Scientist: Small ribosomal subunit protein bS6 presents a helix with small and greasy side chains set among polar ones, bordered by strands and acidic loops. How does an antibody cover the nonpolar parts without stranding the polar groups away from water?

The target is: MQIYELGYLILPSLAEDRVLQAAEAIKSLVSANDGSVFAGEDPIKIDLAYTMSKTVGASKYVVNEAYIGWVKFELEPEKLGGVKVGVEKMNEVLRFLLIKAPKETSFTFTQSMKKALEVAEESSSPEAGVEEKVAVE

The starting antibody Fv is: VH: QVQLVQSGAEVKKPGASVKVSCKASGYTFTSYEINWMRQAPGQGLEWMGWINPYLVITKYADKFQGRVTFTLDTSISTAYMELSRLRSDDTAVYYCARHTFSLNSFDYWGQGTLVTVSS VL: DVVMTQSPLSLPVTLGQPASISCRSSQSLDRPYREPYLHWYLQKPGQSPQLLIYKVSNRFSGVPDRFSGSGSGTDFTLKISRVEAEDVGVYYCMQTLYSPYTFGQGTKLEIK

The two are predicted to dock like this:
Amino acid sequence: MQIYELGYLILPSLAEDRVLQAAEAIKSLVSANDGSVFAGEDPIKIDLAYTMSKTVGASKYVVNEAYIGWVKFELEPEKLGGVKVGVEKMNEVLRFLLIKAPKETSFTFTQSMKKALEVAEESSSPEAGVEEKVAVE
Amino acid sequence: QVQLVQSGAEVKKPGASVKVSCKASGYTFTSYEINWMRQAPGQGLEWMGWINPYLVITKYADKFQGRVTFTLDTSISTAYMELSRLRSDDTAVYYCARHTFSLNSFDYWGQGTLVTVSS
Amino acid sequence: DVVMTQSPLSLPVTLGQPASISCRSSQSLDRPYREPYLHWYLQKPGQSPQLLIYKVSNRFSGVPDRFSGSGSGTDFTLKISRVEAEDVGVYYCMQTLYSPYTFGQGTKLEIK
């Protein structure tokens, strides 16, 4: 079991109850892969430092705000791909970042996650430590 | 008032299938996983798996993999459990229950559905 | 699979007296940054199970404060400070940390 963190941005056009449903569903994806969520924050609406876009079928969403949320969980490293693939299938997820969590904290400050998501190139893995590749995209 | 109401008792022959329904009310159906358990006569509880109604993803206990299928009709807030190739040792009361991540437990249960498998 | 073992399996108690039920897991349920996912249910005669205690010691809504839970690692305990007639039934511990989720075999509480 390793500790991971998943930060995510949800399209701002969703109703708040739909945003919370998506946040709960992300926790179910972790459980489906035999993981265990132990911390997180419910999504809140934020302004983005720059315009982001996502294409869903024939529709393109271009946004300058999003709902940001995060979860920390334990998971076997070989099961991480299942979480990644599951989040990639969620049309409401604008961007996400899946990293190996720092040992010394049980939570993440939302502003730190916002900066990481804004620097990430479309669901890429940041270089948080060098010991493990986390599947992205 | 959260409530889970299950379909009525069934009598089946070995080799048949059964489909038990679980209708939810009093909460947003798509926000919570539905878990399925069973209890053979005079026995304890056994977990069968869960379904997430929003993503329509499932987890089955290995013992039931290949014989059990969880499905949904979200338009009527109803979950279904279908168990195929029934054997006499599948005779049990089958329960649905709501899971919540804040508790990591099952807070509300259906009333149970007796399935009797006899020749 | 995590095996959950309860003792006693039968618990006759005098009305108004305390009761204690033990639950032991085949492996530790301790994990970082969280309470163990060990829960207690009561199944009254003819009824479906109902949640009493979640995550070791948290009482579910509407559960009287005469019910308390404790424990860590592999050893967990449910206590009833003063047994009332409505407490009759079968008590189950359950873990939801490891798949498959598993229940103890049950403890039948009866009034002497």

Colleague: We can compare designs one by one against the best so far, the reference. The structures and the effects at their interfaces are all computed predictions, with nothing measured. H: and L: mark the antibody's heavy and light chains, numbered sequentially along each, and unprefixed residues belong to the target.

Scientist: In CDR-H2, H:I57 rests against S28 and L29 on the helix. Does H:I57L sacrifice predicted binding strength?

Colleague: Yes, a great deal, and the design has no reliable placement on the target. Leucine is as large and greasy as isoleucine, so the position of the branch probably matters. The start remains the reference.

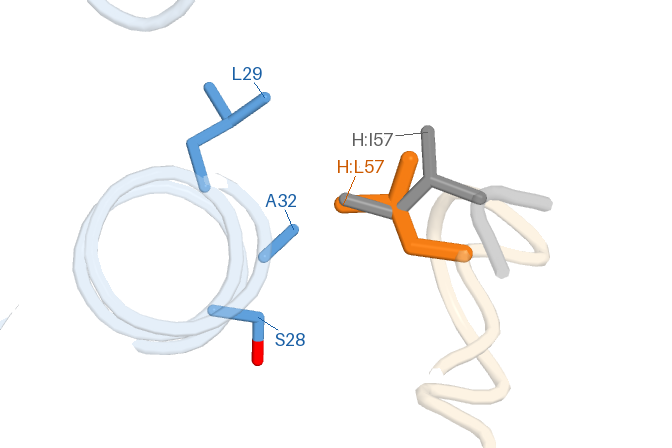
H:I57L is shown near S28, L29 and A32, with the old side chain gray, the new one orange and target residues blue. Only one of the repeated predictions is pictured each time, with dashes for its possible hydrogen bonds; the text follows the consensus of the predictions, so the two can differ.

Scientist: Nearby, H:L55 lies against A25, L29 and M90. How is binding affected by H:L55T?

Colleague: Very negatively, in the prediction. No dependable bound arrangement emerges. Threonine is shorter and more polar, and likely covers that hydrophobic patch poorly.

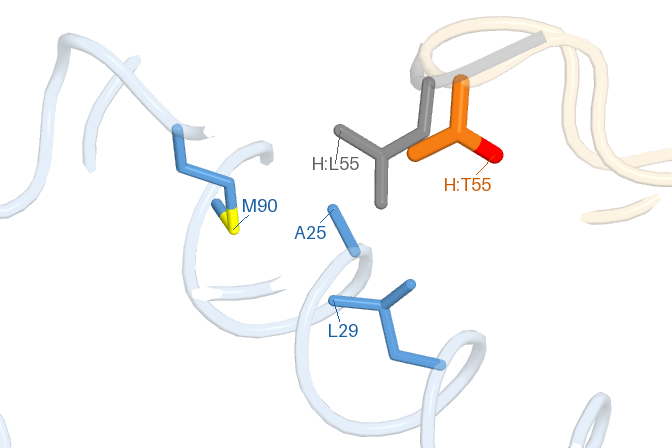
H:L55T is shown with target residues A25, L29 and M90.

Scientist: H:W50 in CDR-H2 contacts S28, S31 and A32, while L:Y37 in CDR-L1 hydrogen-bonds to the backbone of V37. How does a design with H:W50M and L:Y37F fare?

Colleague: It is predicted to fare far better, and becomes the reference. Methionine meets the same residues as tryptophan, while phenylalanine loses the hydrogen bond and only grazes S36 and V37. H:E33 now presses against S28, H:I57 against A25 and H:K59 against A32, though H:L55 leaves L29. A slimmer side chain may let its neighbors settle onto the helix, but this pair alone cannot assign the credit.

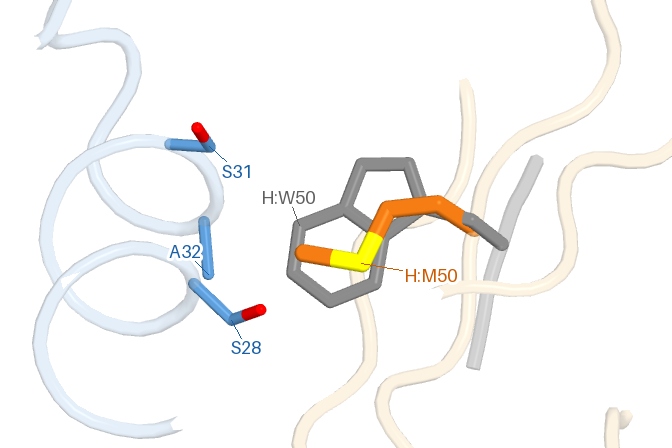
H:W50M is shown with target residues S28, S31 and A32.

Scientist: With H:M50 against S28, S31 and A32, would the reversal H:M50W alone make binding worse or better?

Colleague: Much worse, as modelled. Tryptophan keeps those partners, but the neighbors' added contacts vanish and H:L55 returns to L29. Since L:F37 is still present, this isolates the benefit of methionine, which stays. The rigid indole plausibly props the surfaces apart.

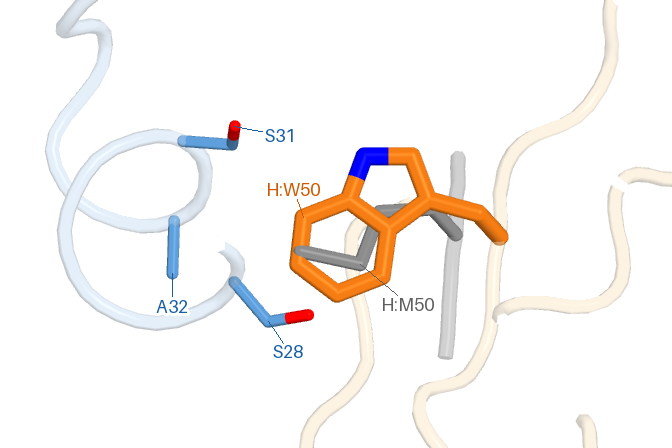
H:M50W is shown with target residues S28, S31 and A32.

Scientist: H:I57 touches A25, S28 and L29. In CDR-L1, L:Y33 touches I3, F38, K103, E104 and S106, hydrogen-bonding to the backbones of K103 and E104. Do H:I57Y and L:Y33Q together sacrifice strength?

Colleague: Yes, predicted strength falls sharply, and the antibody's position becomes uncertain. Tyrosine might crowd the helix, and glutamine lacks a broad ring to lay against the target. Either replacement could be responsible.

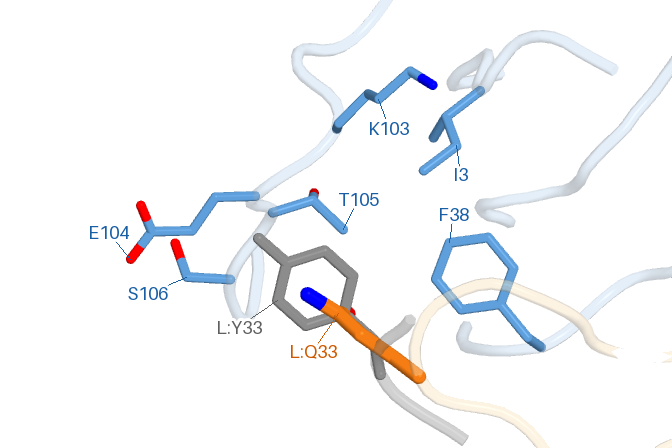
L:Y33Q is shown with target residues I3, F38 and K103 through S106.

Scientist: H:F101 in CDR-H3 leans on K27 and S28. What does H:F101A do to binding?

Colleague: The computed effect is strongly negative, with no trustworthy complex. A ring can cover the hydrocarbon portion of a lysine, and a methyl group probably cannot fill that space.

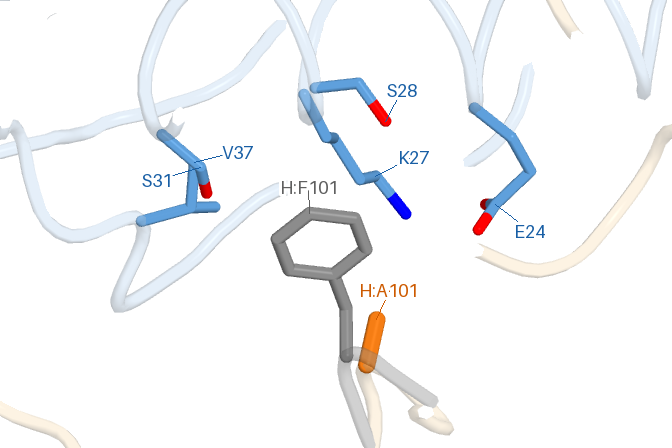
H:F101A is laid onto the reference pose near E24, K27, S28, S31 and V37.

Scientist: H:Y54 in CDR-H2 covers Q21, A22 and A25 and hydrogen-bonds to R18 and E92. L:R31 in CDR-L1 forms a salt bridge with E74. How does H:Y54T with L:R31Y compare with the reference?

Colleague: It fares far worse in the prediction, which finds no convincing binding mode. Threonine lacks the reach of tyrosine, and the light chain gives up a charge pair. Both losses are plausible causes, and this design does not separate them.

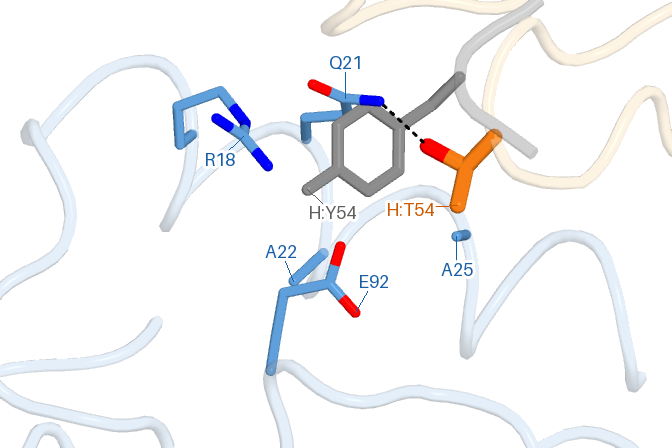
H:Y54T is shown with target residues R18, Q21, A22, A25 and E92.

Scientist: H:E33 in CDR-H1 touches and hydrogen-bonds to S28, while H:S102 in CDR-H3 has no consistent partner. Hypothetically, would H:E33D plus H:S102K make binding worse or better?

Colleague: Better, by prediction, and both enter the reference. Aspartate keeps the hydrogen bond with a shorter side chain, and lysine finds no lasting contact. H:M50 eases away from A32, and H:I57 from A25 and S28. These contacts don't explain the gain, and neither replacement can be credited alone.

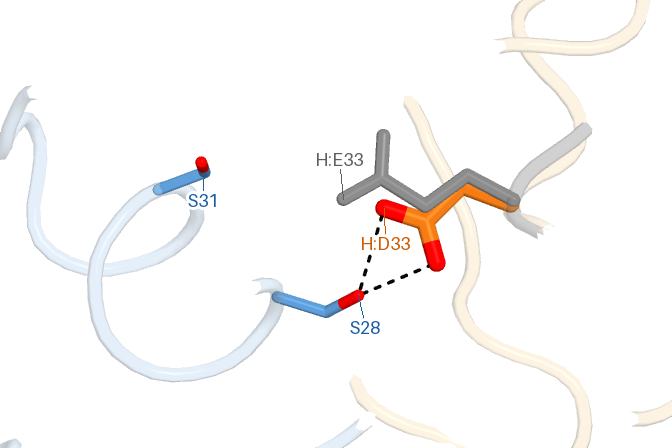
H:E33D is shown with target residues S28 and S31.

Scientist: H:N104 in CDR-H3 just brushes V37, and L:F37 skims S36 and V37 on the strand. Do H:N104D and L:F37R cost binding strength?

Colleague: Yes, binding is expected to weaken. Arginine hydrogen-bonds to S36 and the V37 backbone, but aspartate has no stable partner, and L:S99 loses its packing against D34. Perhaps the new bonds fail to repay the cost of drawing charged groups out of water.

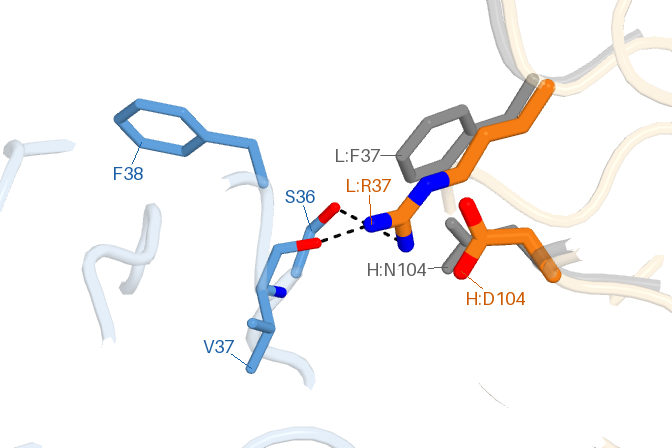
L:F37R and H:N104D are shown with target residues S36, V37 and F38.

Scientist: H:N52 in CDR-H2 sits against A25 and hydrogen-bonds to S28. L:S99 in CDR-L3 hydrogen-bonds to D34. How is binding affected by H:N52Q with L:S99R?

Colleague: Very negatively, as computed, and the complex cannot be placed with confidence. Both replacements lengthen a short polar side chain, so either may overshoot its partner, even though arginine's charge complements D34.

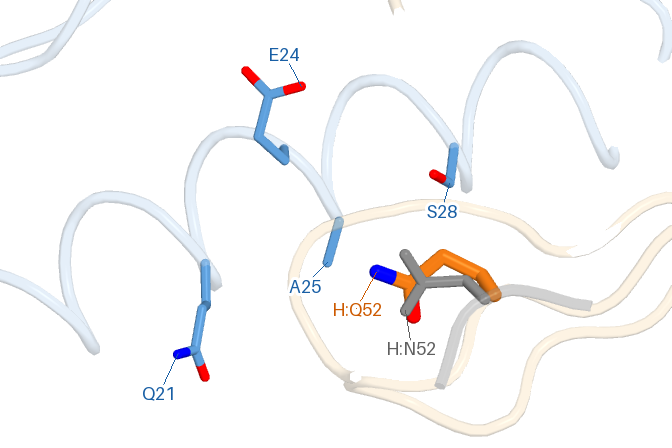
H:N52Q is laid onto the reference pose near Q21, E24, A25 and S28.

Scientist: H:K59 in CDR-H2 touches A32 and forms a salt bridge with D34, but lies near the like charge of K79. How does H:K59L fare?

Colleague: Far worse in predicted binding, with no settled orientation. Leucine removes repulsion and attraction together, which suggests that the salt bridge matters more.

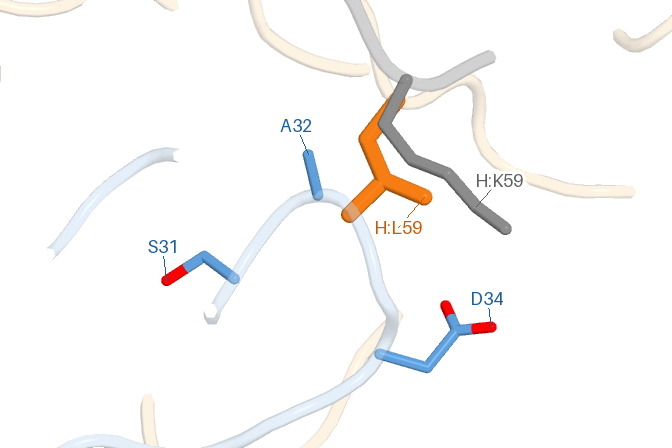
H:K59L is shown with target residues S31, A32 and D34.

Scientist: H:M50 now only grazes S28 and A32, while L:S99 touches and hydrogen-bonds to D34. Would H:M50H with L:S99H bind worse or better?

Colleague: Worse, according to the prediction. H:H50 contacts and hydrogen-bonds to S31, L:H99 keeps a bond to D34, and H:F101 reaches S31. However, packing is lost between H:N52 and A25, H:L55 and M90, and H:K59 and A32. One or both rings may shift the fit at their neighbors' expense.

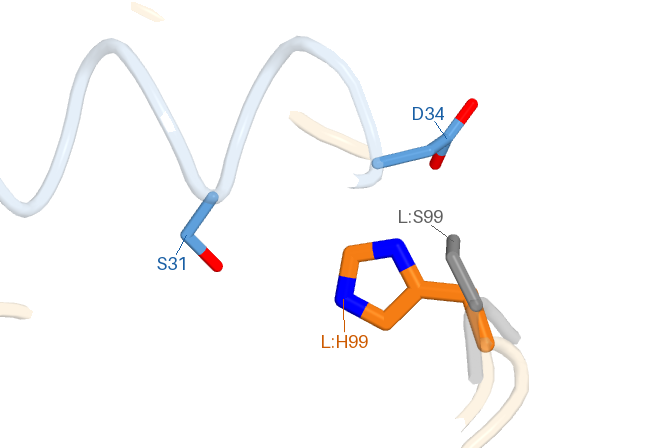
L:S99H is shown with target residues S31 and D34.

Scientist: In this reference, H:L55 meets A25 and M90, and H:I57 meets L29. Is strength sacrificed by H:L55Y with H:I57S?

Colleague: Yes, the modelled loss is large, and no credible docking remains. Tyrosine may be too bulky and serine too small and polar. The earlier single replacements also suggest that this patch is particular about shape.

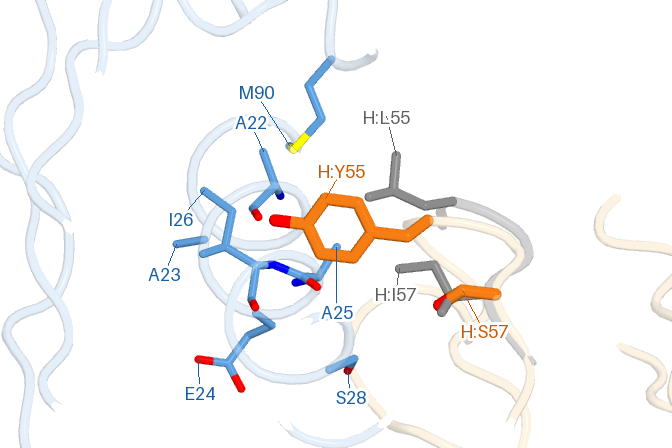
H:L55Y and H:I57S are laid onto the reference pose near A22 through I26, S28 and M90.

Scientist: H:Y54 lies over Q21, A22 and A25 and hydrogen-bonds to E92. L:Y33 lies along E104, T105 and S106, bonding to the E104 backbone. How do H:Y54N and L:Y33K affect binding?

Colleague: The predicted effect is severely negative, and the bound geometry is unresolved. Both new side chains can form hydrogen bonds, so the loss of aromatic surface or of a well-placed hydroxyl is a likely cause, at either position.

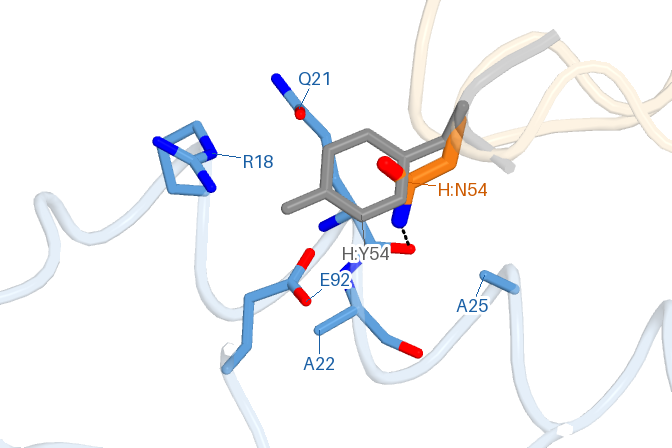
H:Y54N is shown with target residues R18, Q21, A22, A25 and E92.

Scientist: H:S31 in CDR-H1 makes only glancing contact with Q21 and E24. How does H:S31I fare against the reference?

Colleague: It fares better in the prediction and is kept. Isoleucine nestles against D17, L20 and Q21. H:Y32 gains contact with E24, the H:F101 backbone hydrogen-bonds to E24, and H:I57 regains S28. H:K59 is no longer close to K79, while H:Y54 loses A22 and L:R34 loses its salt bridge with E74. The gain probably comes from covering L20 and the carbon atoms of its polar neighbors.

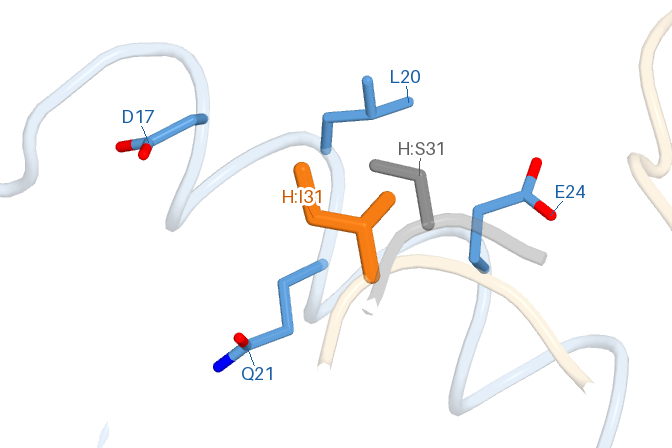
H:S31I is shown with target residues D17, L20, Q21 and E24.

Scientist: Which design ranks best overall?

Colleague: The one carrying H:S31I, H:E33D, H:W50M, H:S102K and L:Y37F. Its predicted binding is far better than the start's, and its interface is modelled with confidence.

Its sequence is: VH: QVQLVQSGAEVKKPGASVKVSCKASGYTFTIYDINWMRQAPGQGLEWMGMINPYLVITKYADKFQGRVTFTLDTSISTAYMELSRLRSDDTAVYYCARHTFKLNSFDYWGQGTLVTVSS VL: DVVMTQSPLSLPVTLGQPASISCRSSQSLDRPYREPFLHWYLQKPGQSPQLLIYKVSNRFSGVPDRFSGSGSGTDFTLKISRVEAEDVGVYYCMQTLYSPYTFGQGTKLEIK

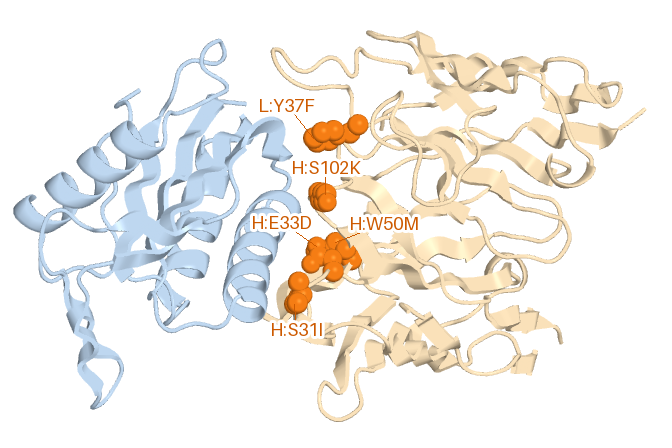
The whole final complex is shown with the target pale blue, the binder pale orange and side chains that differ from the start as orange spheres.

Scientist: So what does this target want from a binder?

Colleague: The predictions favor closely fitted nonpolar side chains along the helix: isoleucine at H:31 by L20, leucine at H:55 by A25 and M90, isoleucine at H:57 by L29, and phenylalanine at H:101 over K27. At H:50 they prefer flexible methionine to bulky tryptophan. Among polar contacts, they favor a positive charge at H:59 facing D34.

The favored design also has the short H:D33 and H:N52 bonding to S28, H:Y54 reaching E92, L:R31 pairing with E74, and L:Y33 against the E104 loop. Those positions change only in pairs, so their individual importance is less certain.

The predictions argue against trimming or reshaping the hydrophobic contacts, removing the salt bridge to D34 and, more tentatively, lengthening short polar side chains or adding charges beside V37. An extra hydrogen bond appears to be a poor trade when the packing around it is lost.